# Nanobody design against a cupin from unclassified Acidimicrobiia

Target cupin: MSGAMSKNPEIAGEKKDVPFATQFTVDMPSGSVTKGILQPGWKWSTHIKPMIGGELCQAPHFGVVIEGSLTILQDGVETICNAGDVLHATPGHDAWVNGNQTVVMYEFAQTNLFAHKK

Starting nanobody, numbered sequentially along the chain: QVQLVESGGGSVQAGGSLRLSCAASGSSISGYYMGWYRQAPGKQRELVAAILGGTYTNYADFVKGRFTISRDNAKNTVYLQMNSLKPEDTAVYYCKADLPFSTVDPDDYRYWGQGTQVTVSS

Folding the sequences together gives this model.
Amino acid sequence: MSGAMSKNPEIAGEKKDVPFATQFTVDMPSGSVTKGILQPGWKWSTHIKPMIGGELCQAPHFGVVIEGSLTILQDGVETICNAGDVLHATPGHDAWVNGNQTVVMYEFAQTNLFAHKK
Amino acid sequence: QVQLVESGGGSVQAGGSLRLSCAASGSSISGYYMGWYRQAPGKQRELVAAILGGTYTNYADFVKGRFTISRDNAKNTVYLQMNSLKPEDTAVYYCKADLPFSTVDPDDYRYWGQGTQVTVSS
Repeated sequence: MSGAMSKNPEIAGEKKDVPFATQFTVDMPSGSVTKGILQPGWKWSTHIKPMIGGELCQAPHFGVVIEGSLTILQDGVETICNAGDVLHATPGHDAWVNGNQTVVMYEFAQTNLFAHKK
Repeated sequence: QVQLVESGGGSVQAGGSLRLSCAASGSSISGYYMGWYRQAPGKQRELVAAILGGTYTNYADFVKGRFTISRDNAKNTVYLQMNSLKPEDTAVYYCKADLPFSTVDPDDYRYWGQGTQVTVSS
């Protein structure tokens, strides 16, 4: 693949509406990028857990917060992710939007950059 | 890994009904965001209906009221009941499984079926 490419997730991305949140995913040559828009009051254990089951979120996360503030709770430890922060989370957590500001964040999933596990 | 196989497509006259099925294998779909998409010749693939959990549903404006998405987790199957079909509904219909809030490797968390043709004659 040669050359530059840009895509706006809200225009070219695949939209998923879930309780209190919307995700827009674009596929790029090197992986996928998901823009997440999380409304005030969003909490994984309140809004997502009843829909998909399990006790805690098992999705790993690697991303950046653009707007708002988010707390990740794992193993009794709260980690606050503010606008401008890079976040990393392993499976087994809860999370929620802090305060009354919408969270805008981007999450990255890279295809083939990490050779599939042995 | 999830494999999806659609069935139930075919030809029907306008005003008729079809029920599409999406049988999943490999893993349970109970936690998946499941959706039906369609693609007519020369057009982009578009969302028709989606379901998360038992009751959280989204429908495209153009099909709302005529189609109903449902799932049966015991049969690992998703359905699209299509009523009052119009010639404009003619397309290949695809089933998709997607985990919400999963970002590590999209090829491990997003799966498409092969599609089933729906043809509505006037």

All structures and binding effects described here are computed, not measured.

## Step 1: K96H

Binder K96, in CDR3, lies against target E14 and forms a salt bridge with it. After K96H, the binder is predicted to bind more loosely, and the starting design remains the running best. The variant has no reliably modelled position on the target. Histidine is shorter than lysine and mostly uncharged at neutral pH, so it probably cannot maintain the salt bridge.

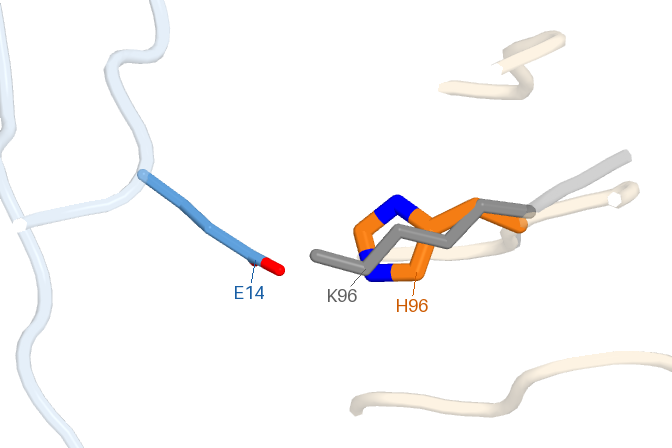
K96H near target E14, with the old side chain in gray, the new one in orange and target residues in blue. Throughout, dashed lines are the polar contacts of just the one model drawn; only those that persist from model to model count as bonds in the text.

## Step 2: G53I

Binder G53, in CDR2, only grazes M51 in a target helix. Predicted affinity worsens with G53I, and the change is dropped. How the variant sits on the target is uncertain. A branched side chain may crowd the helix, or CDR2 may need a backbone shape that glycine adopts more easily.

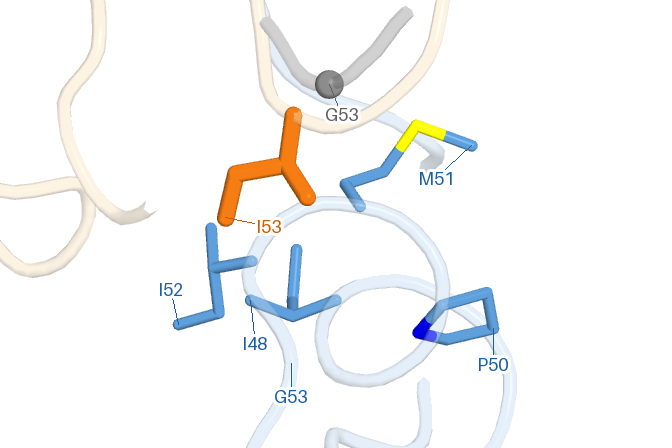
G53I laid onto the earlier design's pose, with target I48, P50, M51 and I52.

## Step 3: Y56K

Binder Y56, in CDR2, hydrogen-bonds to the backbone of target V18 and rests against V18, P19 and M51. With Y56K, predicted binding comes out weaker than for the running best, so tyrosine stays. No dependable binding geometry emerges. A flexible, charged lysine is probably a poor substitute for a ring that covers this nonpolar patch while its hydroxyl can reach the backbone.

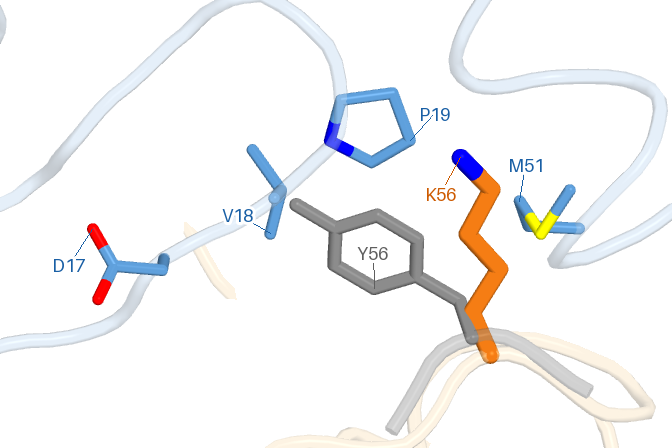
Y56K laid onto the earlier design's pose, with target D17, V18, P19 and M51.

## Step 4: G53V

This change puts valine in place of binder G53, the glycine at the edge of target M51. With G53V, affinity for the target is expected to decrease, and the change is not kept. The placement of the binder is again unresolved. Valine is smaller than isoleucine but also branches next to the backbone, so the same crowding or strain could apply.

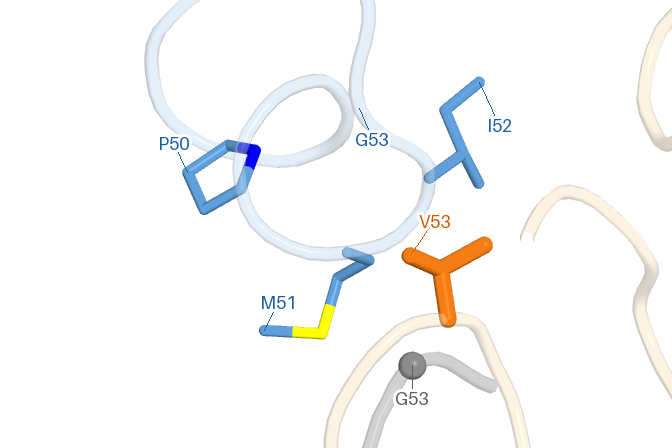
G53V laid onto the earlier design's pose, with target P50, M51, I52 and G53.

## Step 5: N58D

Binder N58, in CDR2, hydrogen-bonds to the backbone of target D17. The N58D variant's predicted grip on the target is looser than before, so asparagine is retained. The modelled complex is too uncertain to show new contacts. Aspartate has nearly the same shape, but it cannot donate a side-chain hydrogen bond and brings a negative charge near D17. Either could explain the loss.

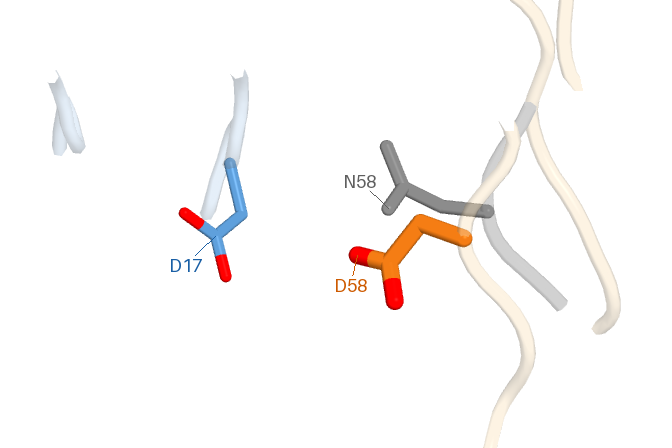
N58D beside target D17.

## Step 6: V104M

Binder V104, in CDR3, leans on P60 in a target loop. The V104M variant is predicted to gain affinity and becomes the running best. Methionine touches the same proline, and elsewhere binder N58 now rests against target D17. The flexible side chain may settle more comfortably on the loop, though the contacts do not clearly explain the gain.

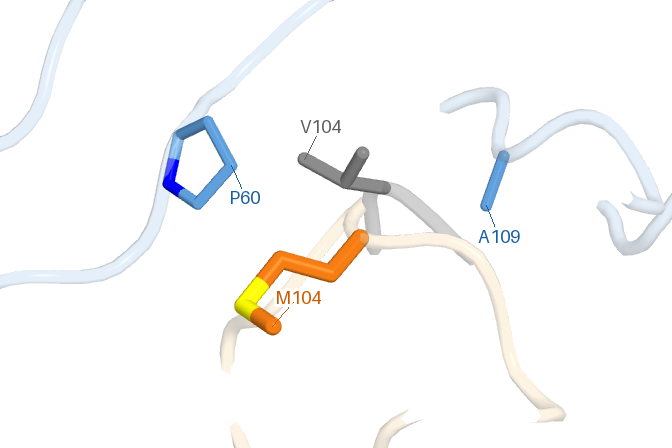
V104M with target P60 and A109.

## Step 7: N58R

In the running best, binder N58 both lies against target D17 and hydrogen-bonds to its backbone. After N58R, the binder is predicted to bind far more loosely, and the change is discarded. The variant cannot be placed with confidence. Arginine might seem a natural partner for D17, but it is long, and target K15 and K16 are nearby. Taken with N58D, this suggests that a compact, neutral amide suits the site better than either charge.

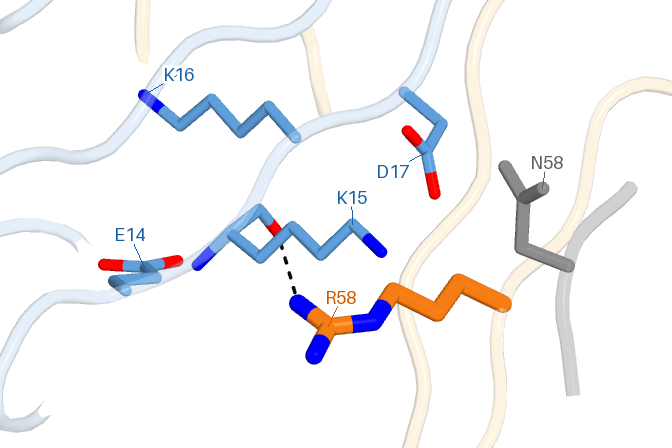
N58R with target E14, K15, K16 and D17.

## Step 8: T103G

Binder T103, in CDR3, hydrogen-bonds to the backbone of target P60 and sits against E107 and F108. Computed affinity worsens with T103G, so threonine stays. Glycine only brushes target A59, P60 and A109. Binder D105 picks up a contact with target F114, but binder N58 loses its hydrogen bond to the D17 backbone. Removing the side chain gives up both a hydroxyl and close packing, and probably makes the loop floppier.

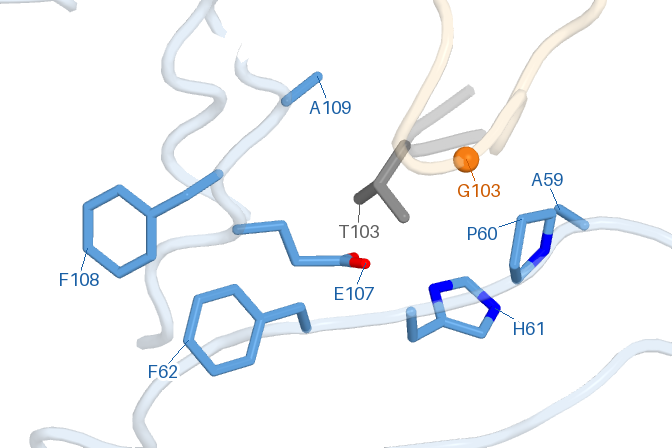
T103G with target A59, P60, E107, F108 and A109.

## Step 9: Y56L/M104Y

Binder Y56 hydrogen-bonds to the backbone of target V18 and covers V18 and P19, while binder M104 touches target P60. With Y56L/M104Y, predicted binding comes out much weaker than for the running best, and neither change is kept. There is no trustworthy model of the bound variant. Leucine lacks tyrosine's ring and hydroxyl, as lysine does in step 3, and tyrosine may be too bulky at 104. The two effects cannot be separated here.

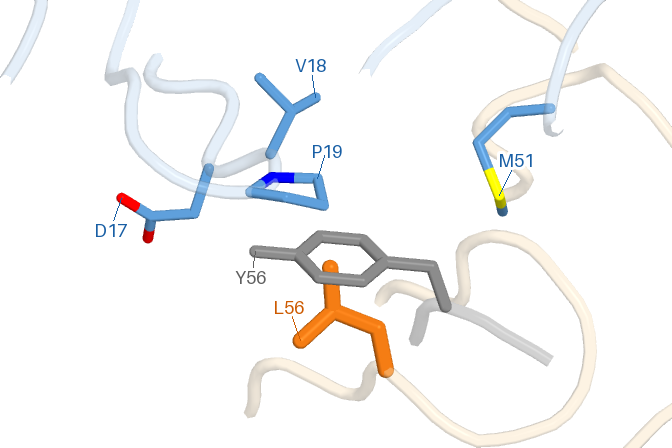
Y56L with target D17, V18, P19 and M51.

## Step 10: P100V

Binder P100, in CDR3, makes only glancing contact with target K16, V18 and Q23. With P100V, affinity for the target is expected to increase, and the variant takes over as the running best. Valine fits against K16 and V18, and the backbone of neighboring binder L99 gains a hydrogen bond to K16. Removing proline's ring constraint may let the loop settle closer to this target strand while keeping a nonpolar side chain there.

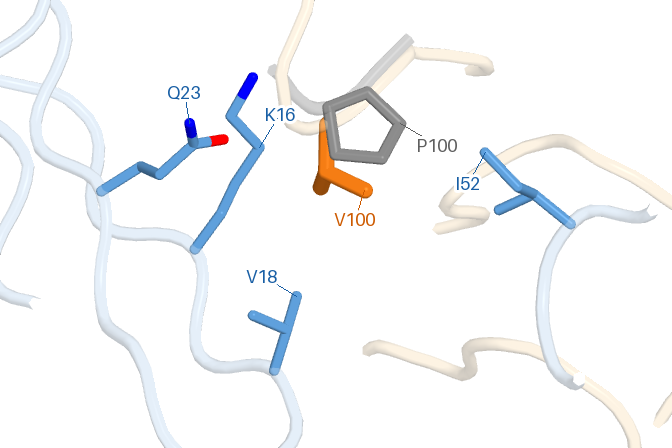
P100V with target K16, V18, Q23 and I52.

## Step 11: R110G

Binder R110, in CDR3, forms a salt bridge with target D27. The R110G variant's predicted grip is far looser than before, so arginine is retained. The prediction yields no convincing arrangement of the complex. Glycine removes the charge pair and adds backbone freedom, which together may leave this end of CDR3 unanchored.

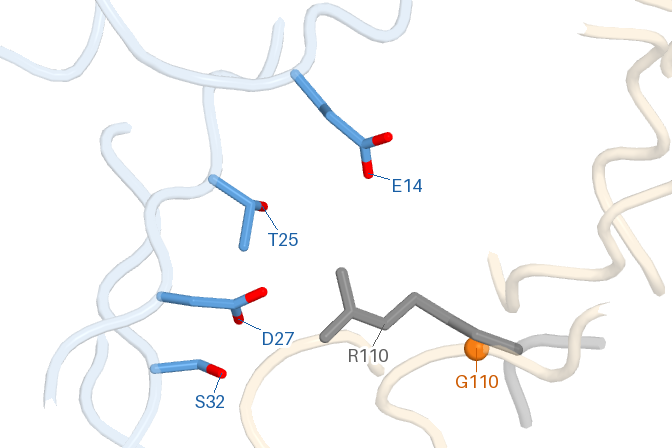
R110G with target E14, T25, D27 and S32.

## Step 12: G53R

Binder G53, still in faint contact with target M51, is changed to arginine. The G53R variant is predicted to lose a great deal of affinity and is set aside. Its position on the target is unclear. Isoleucine, valine and arginine all fare worse than glycine despite their different chemistry, which points to limited room or a need for glycine's backbone flexibility.

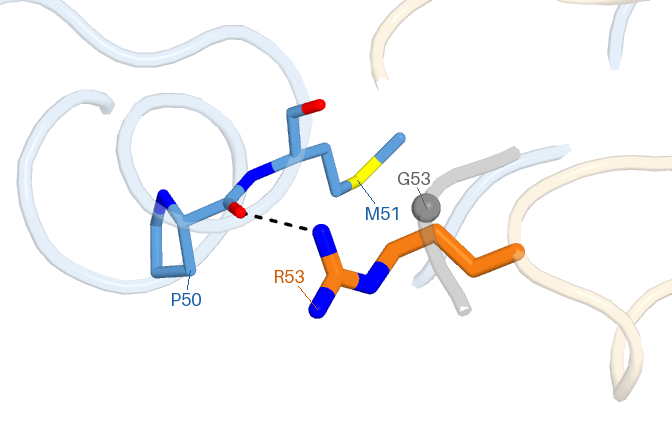
G53R with target P50 and M51.

## Step 13: G31K

Binder G31, in CDR1, just brushes target I52. After G31K, the binder is predicted to bind more loosely, and the running best is unchanged. Lysine makes the same marginal contact, while the backbone hydrogen bond from binder L99 to target K16 disappears. The nonpolar I52 offers nothing to a charged side chain, and the change may disturb CDR3 indirectly.

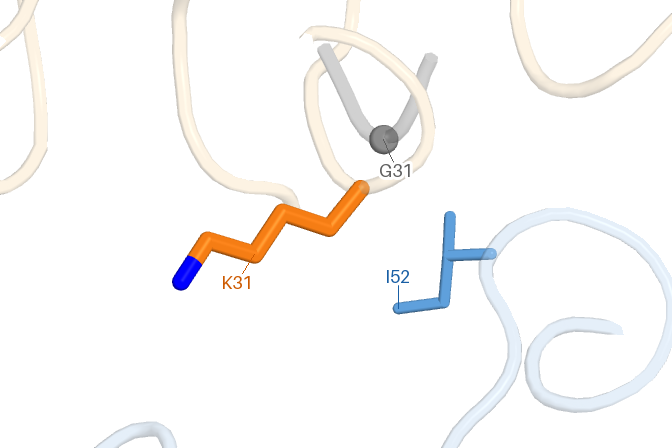
G31K beside target I52.

## Step 14: F101L

Binder F101, in CDR3, nestles among target V18, A21, Q23, L38, W42 and I48, and its backbone hydrogen-bonds to Q23. Predicted affinity worsens sharply with F101L, so phenylalanine stays.

Leucine keeps only a contact with Q23, without the hydrogen bond. Binder V100 comes away from target K16 and V18, and binder L99 loses its backbone bond to K16. A new hydrogen bond from binder R110 to target S32 does not compensate. The aromatic ring probably fills this largely hydrophobic pocket in a way leucine cannot, holding the adjacent loop residues in place too.

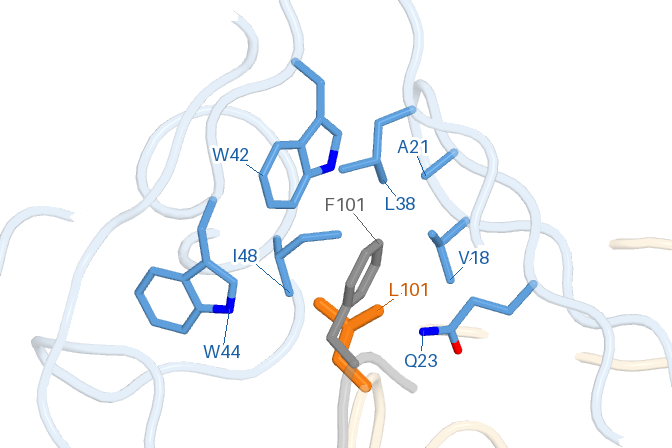
F101L with target V18, A21, Q23, L38, W42, W44 and I48.

## Step 15: S102F

Binder S102, in CDR3, has only a light contact with target A59. With S102F, predicted binding comes out stronger than for the running best, and the change is adopted. Phenylalanine spreads over target Q58, A59 and P60. Binder L52 gains contact with target I52, and binder T103 with target S32 and V33, although binder V100 leaves target K16. The ring probably helps by burying loop surface that serine is too small to cover.

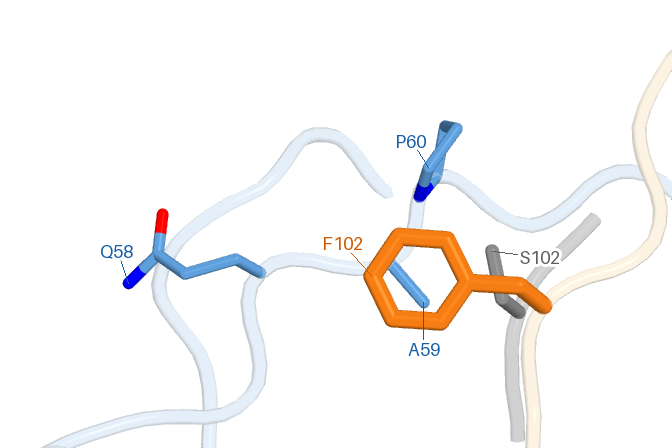
S102F with target Q58, A59 and P60.

## Step 16: M104A/D108T

In CDR3, binder M104 rests on target P60, and binder D108 forms a salt bridge with target K118. With M104A/D108T, affinity is expected to increase, and both changes are kept.

A104 only skims target S32 and A109, and T108 has no lasting contact. However, binder D105 now hydrogen-bonds to the side chain and backbone of target S32, and binder P106 meets target D27. Binder F102 loses target Q58, and binder T103 loses target S32. The gain may come from CDR3 reseating toward S32 and D27, but neither change can be credited alone.

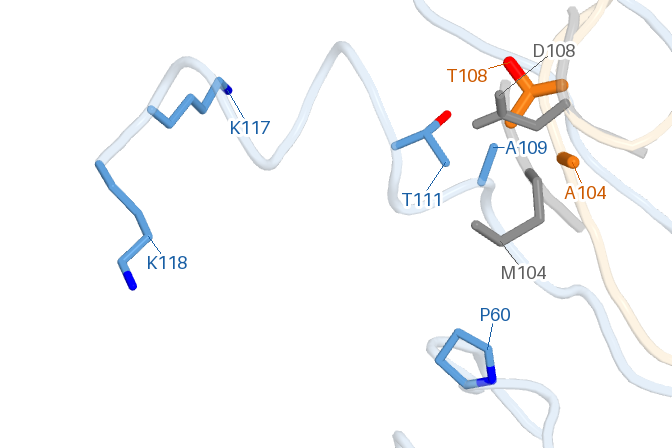
M104A/D108T with target P60, A109, T111, K117 and K118.

## Final design

The best design overall is the step 16 variant: QVQLVESGGGSVQAGGSLRLSCAASGSSISGYYMGWYRQAPGKQRELVAAILGGTYTNYADFVKGRFTISRDNAKNTVYLQMNSLKPEDTAVYYCKADLVFFTADPDTYRYWGQGTQVTVSS

It differs from the start by P100V/S102F/V104A/D108T, all in CDR3. It is predicted to bind far better than the starting nanobody, and its interface is modelled with confidence.

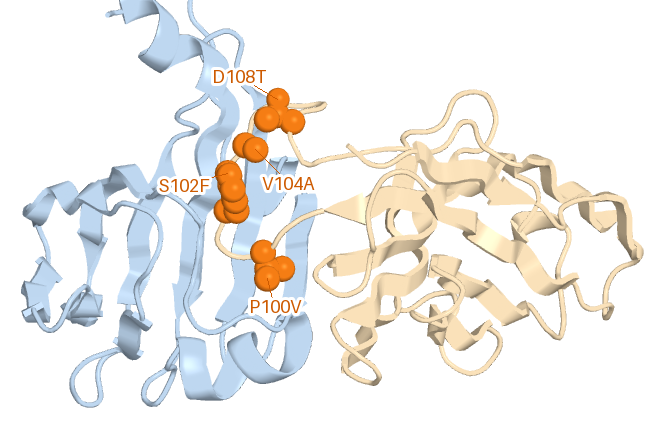
The whole final complex, with the target in pale blue, the binder in pale orange and side chains that differ from the start as orange spheres.

## What the predictions favor against this target

The predictions favor an interface centered on CDR3. Binder F101 supplies an aromatic ring for the pocket around target V18, A21, W42 and I48. Beside it, valine at 100 suits target V18, and phenylalanine at 102 covers target A59 and P60. Binder 103 favors a small side chain that can both pack and hydrogen-bond, and in the final model its threonine bonds to target T34. Binder 104 needs no large side chain, at least alongside T108.

Positive charges at binder K96 and R110 pair with target E14 and D27. Binder D98 pairs with target K16, and binder D105 bonds to target S32, though neither binder position is varied here. In CDR2, the predictions favor glycine at 53, tyrosine at 56 for target V18 and P19, and neutral asparagine at 58 for target D17.

They argue against larger residues at binder 53, charges at 56 or 58, lysine at 31, leucine at 101, glycine at 103, and giving up the salt bridges at 96 and 110.